The binder covered a face of ribosome silencing factor, from Succinivibrio, made of helices near the C-terminus and the adjoining strands and loops. This surface mixed aromatic and aliphatic side chains with charged ones. The binder was an antibody Fv, numbered sequentially along each chain. Its residues carry VH or VL here, and unprefixed residues belong to the target. All structures and binding effects, however plausible, were computed rather than measured.

Target: MQTENHNTENLLERCLSILSDSKAHDIVNIDVSKASSLCDNAVICTGTSNRHVSAIAKRLEDKLYEYGYKHITLSGEQTGEWVIADLGEVMVHIMQDEVRRRYELDDLFNCMALGEA

Starting design: VH: QVQLPESGPRLVKPSETLSLTCSVSGESISSVKLLWTWIRQHPGKGLEWIGNIRASGNTYYSPSLKTRLTISIDTSKNQFYLRLNSATAADTAVYYCARDYVGLDRRGTLIHRMDVWGQGTTVTVSS VL: DIVMTQSPLSLPVTPGEPASISCRSSQSLLLIADRNMLDWYLQKPGQSPQLLIYLASNRFSGVPDRFSGSGSGTYFTLKISRVEAEDVGVYYCMQNYQEPDTFGQGTKVEIK

Computed backbone of the complex, before any changes:
């Protein structure tokens, strides 16, 4: 495979750009590669409403499909409370601020990343 | 192995402050994965959630109690506290502290459960 | 506040027979994917509550496999496939979807 590089850095950069273009707030990227066998990066961001959370997730899926990423799994998009987009090497968490603060997800993922050492 | 003994006065006079301590043993109170929670049970009644605190100091209080309620934490003593001002007979209950685990599984999905409870302490508000 | 309603409130049982307790919430407890924010607790006579089931269907460590939880959204069920004498006590459902956490009224299970 020589025509397109699908490594984590390219996927991550595209993901972050799409989230920013979708007006996601407080985008945080955490390297979890040493603690998780399932992905390299957890990306956390906030939407302003259930519909905005779902719209961010949908746009992320559509744009990444245009780049040729075929195995994208969304969970929770129908309610928009908290959506997980499983992109393989990158896992994206999209939620409202209240949910993010309640569970302190940024700290949980940072704790996970440090614990692999 | 984790234990959460509650302690404090068993008799409180009306209008005085109900003050309880939960002493955490067997693990650090400082974990980001843990909420430290107070729950009470009135005589012959069910369970009522009072509020919680994280090691960060963030609290959430039951709306019915929040004007009288303070929950605090002292990480150096591995303890967290309940303070309920202006006690009345309606505050007579068994008070429990509990550990609420909030963490991530290997896939990064939420696990949330209140998996350790103290044995409870009875507080009577009476003259 | 999310209202949790249990049924029945009293459940006399014969040892060896199945038992079923239901819990309804005033709003959906589905937070993410298959994560329904509902726990089941047992308070045995004279004891503090103990966790049986978390996230609607996950058995806590050390809980016998005769206990199972199911349901999603606003309706949940705890089942005991074969009731034993040590299963007597008050069973509570609880939601931790939204603070304040709220409990059902309790279901008293006793041997008839």
């Amino acid at each position: 495979m020589q025509t397109e590089n699908h490594n984590t850095e390219n996927l991550l950069e595209r993901c972050l750009s799409i989230l920013s273009d979708s007006k996601a707030h407080d985008i945080v990227n955490i390297d979890v590669s040493k603690a998780s066998s399932l992905c390299d990066n957890a990306v956390i961001c906030t939407g302003t409403s259930n519909r905005h959370v779902s719209a961010i997730a949908k746009r992320l899926e559509d744009k990444l499909y245009e780049y040729g990423y075929k195995h994208i799994t969304l969970s929770g998009e129908q309610t928009g409370e908290w959506v997980i987009a499983d992109l393989g090497e990158v896992m994206v968490h999209i939620m409202q601020d209240e949910v993010r603060r309640r569970y302190e997800l940024d700290d949980l993922f940072n704790c996970m990343a440090l614990g692999e050492a | 192995q984790v234990q959460l003994p509650e302690s404090g006065p068993r008799l409180v006079k009306p209008s005085e402050t109900l003050s309880l301590t939960c002493s955490v043993s067997g693990e650090s109170i400082s974990s980001v994965k843990l909420l430290w929670t107070w729950i009470r049970q009135h005589p012959g009644k069910g369970l009522e959630w009072i509020g919680n605190i994280r090691a960060s100091g963030n609290t959430y209080y039951s709306p019915s109690l929040k004007t009288r309620l303070t929950i605090s934490i002292d990480t150096s003593k591995n303890q967290f506290y309940l303070r309920l001002n202006s006690a009345t007979a309606a505050d007579t209950a068994v008070y429990y502290c509990a550990r609420d685990y909030v963490g991530l599984d290997r896939r990064g999905t939420l696990i949330h459960r209140m998996d350790v409870w103290g044995q409870g302490t009875t507080v009577t508000v009476s003259s | 506040d999310i209202v949790m309603t249990q049924s029945p409130l009293s459940l006399p049982v014969t040892p060896g027979e199945p038992a079923s307790i239901s819990c309804r919430s005033s709003q959906s407890l589905l937070l993410i994917a298959d994560r329904n924010m509902l726990d089941w607790y047992l308070q045995k006579p004279g004891q503090s509550p103990q966790l049986l089931i978390y996230l609607a269907s996950n058995r806590f460590s050390g809980v016998p496999d005769r206990f199972s939880g199911s349901g999603s959204g606003t309706y949940f069920t705890l089942k005991i496939s074969r009731v034993e004498a040590e299963d007597v006590g008050v069973y509570y459902c609880m939601q931790n979807y939204q603070e304040p956490d709220t409990f059902g009224q309790g279901t008293k299970v006793e041997i008839k």

The first round introduced VH p.His112Met in CDR-H3, where the histidine had rested against Tyr103. Basically, the edit pushed predicted binding upward, and the variant became the current lead. Methionine kept the contact, and its flexible, nonpolar side chain probably suited the aromatic ring better.

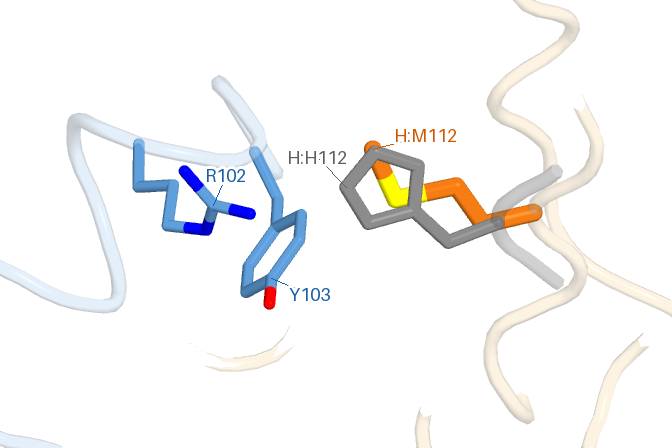
VH p.His112Met near Arg102 and Tyr103, with the old side chain gray, the new one orange and target residues blue. Dashes in these pictures mark polar contacts in a single prediction; a bond that most other predictions lack is treated as absent in the text.

Round 2 combined VH p.Tyr60Trp + p.Val102Ala with VL p.Ile32Leu. VH Tyr60 had hydrogen-bonded to the Arg101 backbone and leaned on Arg102, VH Val102 had grazed Tyr103 and Leu108, and VL Ile32 had lain against Trp82 and Ile84. When these entered the current lead, predicted binding was weakened, so they were dropped. Leucine kept both contacts and alanine only brushed Leu108. Tryptophan lost the hydrogen bond and the close fit, a possible cause.

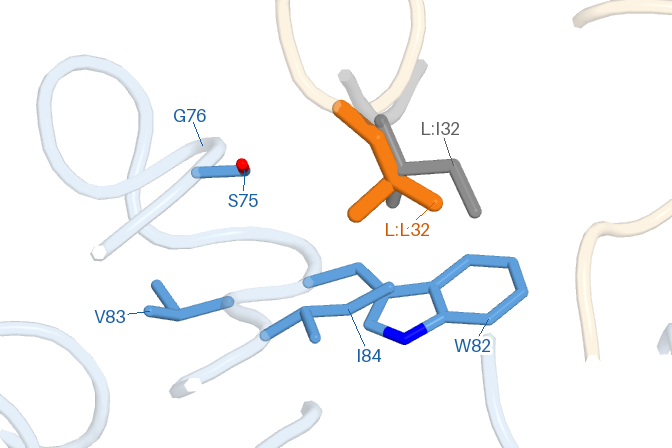
VL p.Ile32Leu with Ser75, Trp82 and Ile84.

Round 3 tried VH p.Asp105Asn + p.Leu110Met with VL p.Tyr97Asp. VH Asp105 had skimmed Met112, VH Leu110 had touched Trp82 and Tyr103, and VL Tyr97 had hydrogen-bonded to Glu81. The variant was predicted to bind less strongly than the current lead and was discarded. Asparagine found no stable partner, while methionine retained both aromatic contacts. The new aspartate reached the Arg102 backbone but sat near Glu81, suggesting charge repulsion.

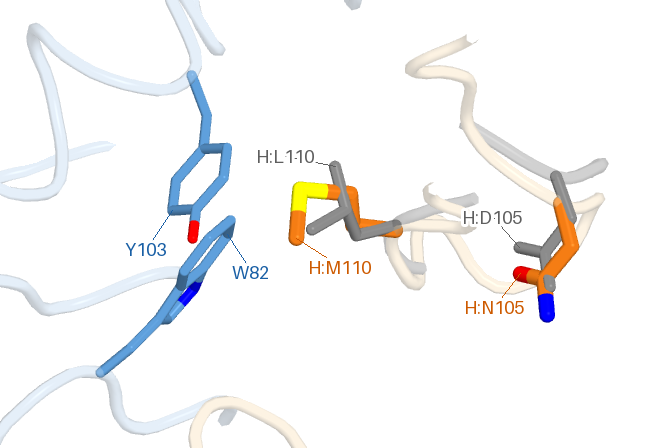
VH p.Asp105Asn + p.Leu110Met with Trp82 and Tyr103.

Round 4 made VH p.Ser56Tyr + p.Leu104Phe. The serine had lightly contacted Glu104, and the leucine had sat against helical Leu108 and Phe109. Predicted affinity was sharply reduced, and neither edit was kept. Tyrosine only grazed Glu104 and Asp107, while phenylalanine added Met112 to the leucine's contacts. Elsewhere, contacts with Ser36, Leu38 and Ala117 vanished, so the larger rings may have shifted the binder.

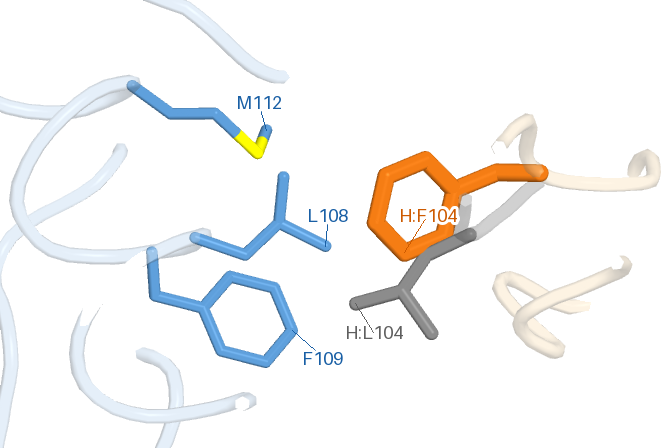
VH p.Leu104Phe with Leu108, Phe109 and Met112, the old binder laid onto the new pose.

Round 5 placed VH p.Val102Phe + p.Asp105Trp + p.Arg106Phe in CDR-H3. The valine had brushed Tyr103 and Leu108, the aspartate had brushed Met112, and the arginine's backbone had hydrogen-bonded to Ser36. The set seemed to diminish modelled affinity greatly and was rejected. The complex could not be placed reliably, so crowding by the aromatic rings remained a guess.

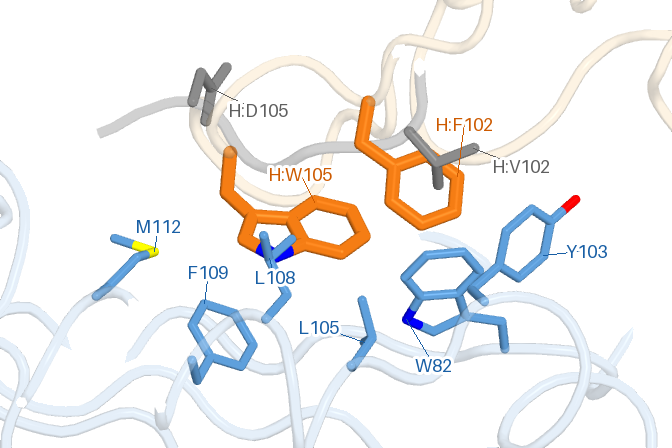
VH p.Val102Phe + p.Asp105Trp with Trp82, Tyr103, Leu108, Phe109 and Met112.

Round 6 paired VH p.Leu104Gly with VL p.Glu99Thr. The leucine had covered Leu108 and Phe109, and the glutamate had formed a salt bridge with Arg102. Basically, the pair pushed predicted binding far downward, and the current lead stood. No trustworthy arrangement emerged. Removing a hydrophobic anchor and a charge pair together was plausibly too costly.

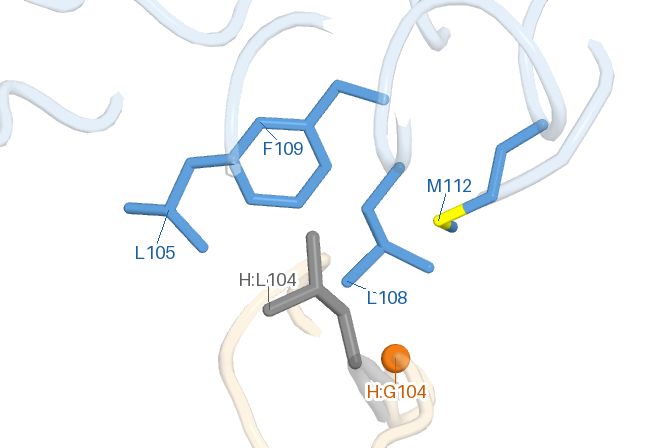
VH p.Leu104Gly with Leu105, Leu108, Phe109 and Met112.

Round 7 tested VH p.Leu104Gln alone, again replacing the leucine against Leu108 and Phe109. When it entered the current lead, modelled binding was weakened, so leucine stayed. Glutamine reached the same residues, but burying a polar amide there was probably unfavorable. With the phenylalanine and glycine variants, this suggested a preference for a medium-sized aliphatic side chain.

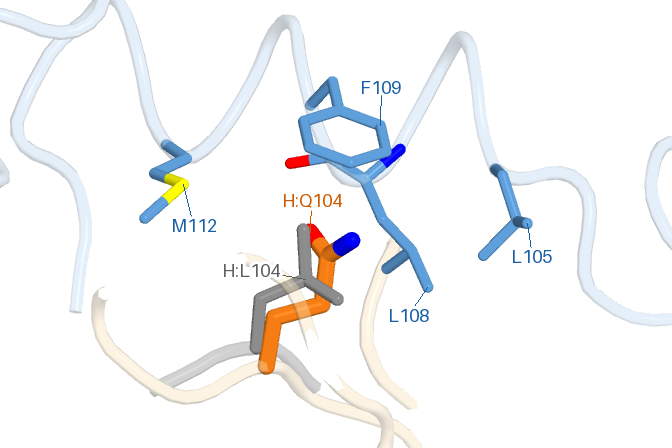
VH p.Leu104Gln with Leu105, Leu108, Phe109 and Met112.

Round 8 joined VH p.Gly108Met to VL p.Tyr97Lys. The glycine had scarcely reached His93 and Phe109, and the tyrosine had hydrogen-bonded to Glu81. The variant was predicted to bind more strongly than the current lead and replaced it. Methionine settled among Cys39, Met91, Phe109 and Met112, apparently filling a hydrophobic hollow. Lysine formed a salt bridge with Glu81, which aspartate had presumably repelled. Either edit, or both, could have supplied the gain.

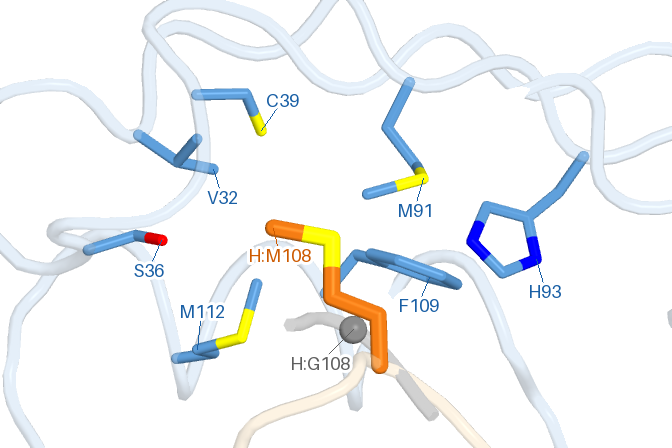
VH p.Gly108Met with Val32, Cys39, Met91, His93, Phe109 and Met112.

Round 9 made VH p.Val32Thr + p.Tyr60Phe. The valine in CDR-H1 had touched Cys111, and the tyrosine in CDR-H2 had hydrogen-bonded to the Arg101 backbone. Predicted affinity was reduced, and both edits were dropped. Threonine still met Cys111 but was more polar, while phenylalanine leaned on Arg102 without the hydrogen bond. As with tryptophan earlier, the missing hydroxyl may have mattered.

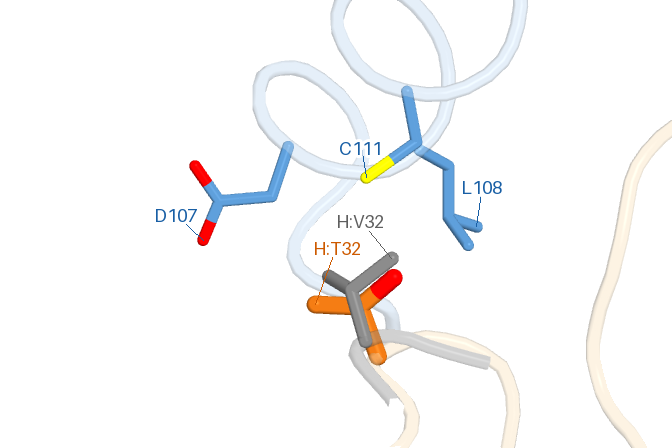
VH p.Val32Thr with Asp107, Leu108 and Cys111.

Round 10 introduced VH p.Arg54Phe. The arginine in CDR-H2 had formed a salt bridge with Glu104 and a hydrogen bond to the Arg102 backbone. The edit seemed to leave modelled affinity intact and was not adopted. Phenylalanine lay against Tyr103 and Glu104, and VH Ser56 gained a hydrogen bond to Glu104, perhaps offsetting the lost polar contacts.

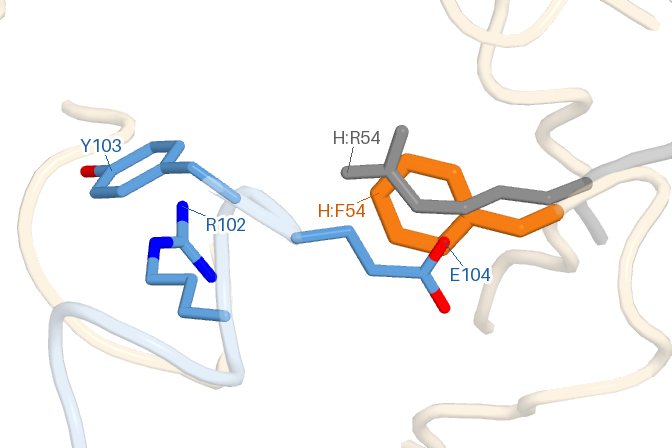
VH p.Arg54Phe with Arg102, Tyr103 and Glu104.

Round 11 applied VL p.Ile32Val + p.Ala33Leu + p.Asp101Ser. The isoleucine had touched Trp82 and Ile84, the alanine had lacked a consistent partner, and the aspartate had formed a salt bridge with Arg102. Basically, the set pushed predicted binding upward, and it was carried forward as the current lead. Valine kept both contacts, leucine reached Ile84, and serine gave up the salt bridge. Fuller coverage of Ile84 by CDR-L1 may have helped, though no edit was tested alone.

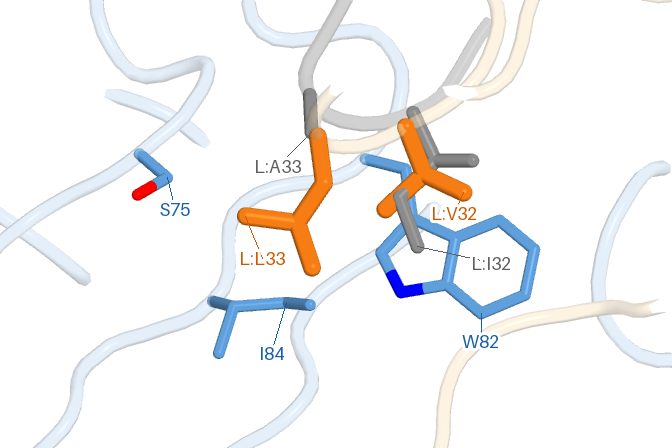
VL p.Ile32Val + p.Ala33Leu with Ser75, Trp82 and Ile84.

Round 12 combined VH p.Lys33His + p.Leu110Pro with VL p.Asn96Asp. The lysine had hydrogen-bonded to the Glu116 and Ala117 backbone, the leucine had touched Tyr103, and the asparagine had hydrogen-bonded to Arg102. When these entered the current lead, predicted binding was weakened, so none was retained. Histidine moved to Leu108, proline met Trp82 instead of Tyr103, and aspartate merely grazed Tyr103. The lost hydrogen bonds, or a CDR-H3 constrained by proline, could have been responsible.

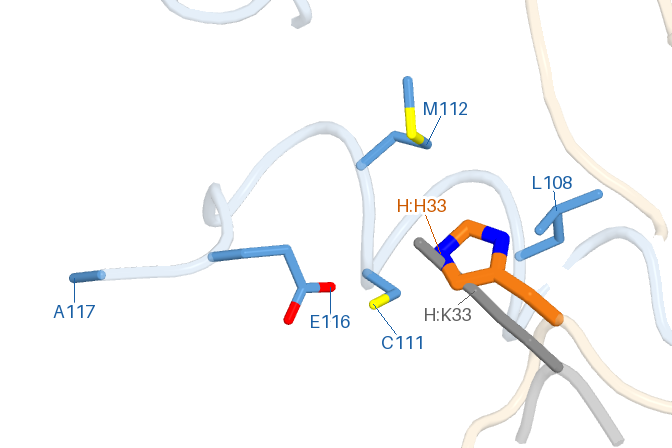
VH p.Lys33His with Leu108, Cys111, Met112, Glu116 and Ala117.

Round 13 paired VH p.Lys33His + p.Arg54Phe. The lysine had held the backbone of Glu116 and Ala117, and the arginine had bonded to Glu104 and the backbone of Arg102 and Tyr103. The variant was predicted to bind about as strongly as the current lead, which stayed. Histidine touched Cys111 and kept a hydrogen bond to Ala117, while phenylalanine rested on Tyr103 and Glu104. Histidine thus appeared tolerable, pointing to the other edits in round 12.

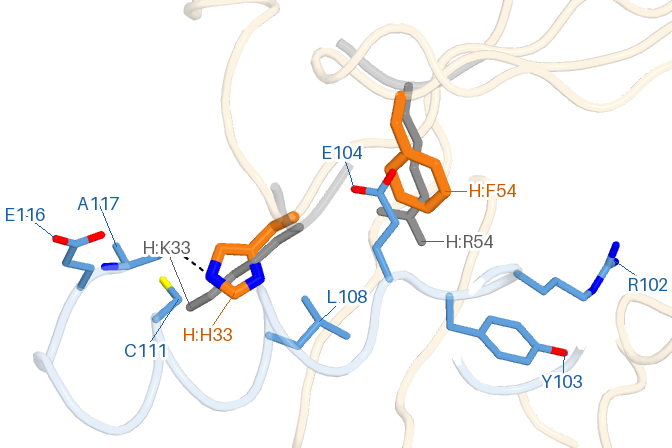
VH p.Lys33His + p.Arg54Phe with Arg102, Tyr103, Glu104, Cys111 and Ala117.

Round 14 tried VH p.Gly103Asn + p.Asp105Glu with VL p.Leu31Gln. The glycine had skimmed Leu108, the aspartate had skimmed Met112, and the leucine had touched Trp82 and Tyr103. Predicted affinity was essentially unchanged, and the edits were left out. Asparagine remained peripheral, glutamate had no lasting contact, and glutamine kept only Trp82. New CDR-H2 hydrogen bonds to Arg101, Arg102 and Glu104 may have balanced the losses.

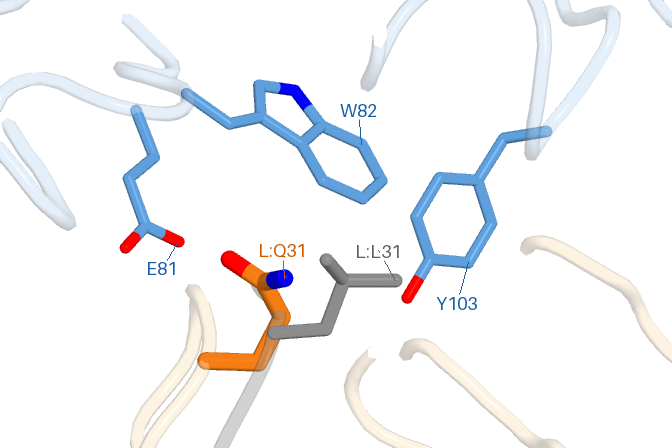
VL p.Leu31Gln with Glu81, Trp82 and Tyr103.

Round 15 made VH p.Arg54Phe alone in the current lead, where the arginine had engaged Arg102, Tyr103 and Glu104. The edit seemed to leave computed affinity intact, and arginine was retained. Phenylalanine again covered Tyr103 and Glu104. VH Asn58 and VH Tyr60 gained hydrogen bonds while VL Glu99 lost its salt bridge, suggesting a roughly even trade.

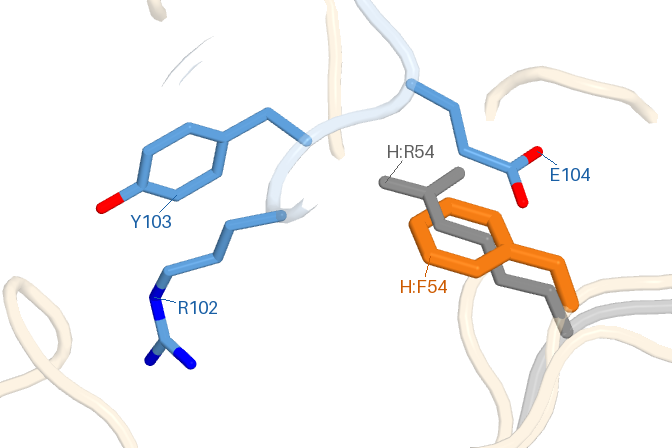
VH p.Arg54Phe with Arg102, Tyr103 and Glu104.

The best design came from round 11 and carried VH p.Gly108Met + p.His112Met and VL p.Ile32Val + p.Ala33Leu + p.Tyr97Lys + p.Asp101Ser. Its interface was modelled confidently, and it was predicted to bind far better than the start.

Final design: VH: QVQLPESGPRLVKPSETLSLTCSVSGESISSVKLLWTWIRQHPGKGLEWIGNIRASGNTYYSPSLKTRLTISIDTSKNQFYLRLNSATAADTAVYYCARDYVGLDRRMTLIMRMDVWGQGTTVTVSS VL: DIVMTQSPLSLPVTPGEPASISCRSSQSLLLVLDRNMLDWYLQKPGQSPQLLIYLASNRFSGVPDRFSGSGSGTYFTLKISRVEAEDVGVYYCMQNKQEPSTFGQGTKVEIK

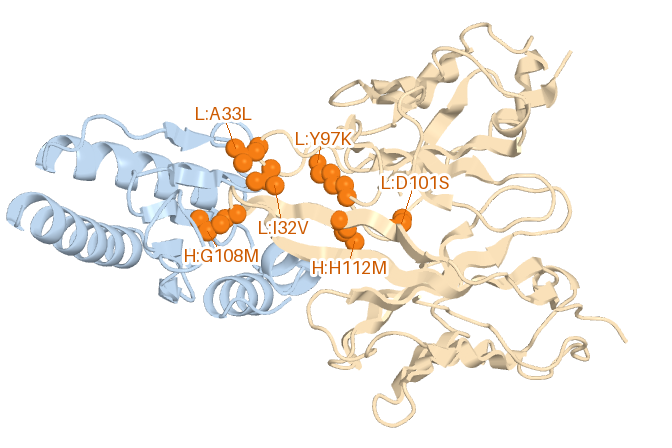
The final complex, with the target pale blue, the binder pale orange and side chains differing from the start as orange spheres.

Overall, the predictions favored nonpolar side chains over the target's hydrophobic patches. These were VH Leu104 on Leu108 and Phe109, VH Met108 in the hollow around Cys39 and Met91, VH Leu110 and VH Met112 on Tyr103, and aliphatic VL residues 31 to 33 over Trp82 and Ile84. The favored designs also placed positive VL Lys97 by Glu81, set VL Asn96 and VL Glu99 by Arg102, and kept VH Tyr60 and VH Val32. VH position 54 accepted arginine or phenylalanine. The predictions argued against a polar side chain at VH 104 and, from combined edits only, against glycine or phenylalanine there, an acid facing Glu81, proline at VH 110, and several aromatic rings added to CDR-H3 at once.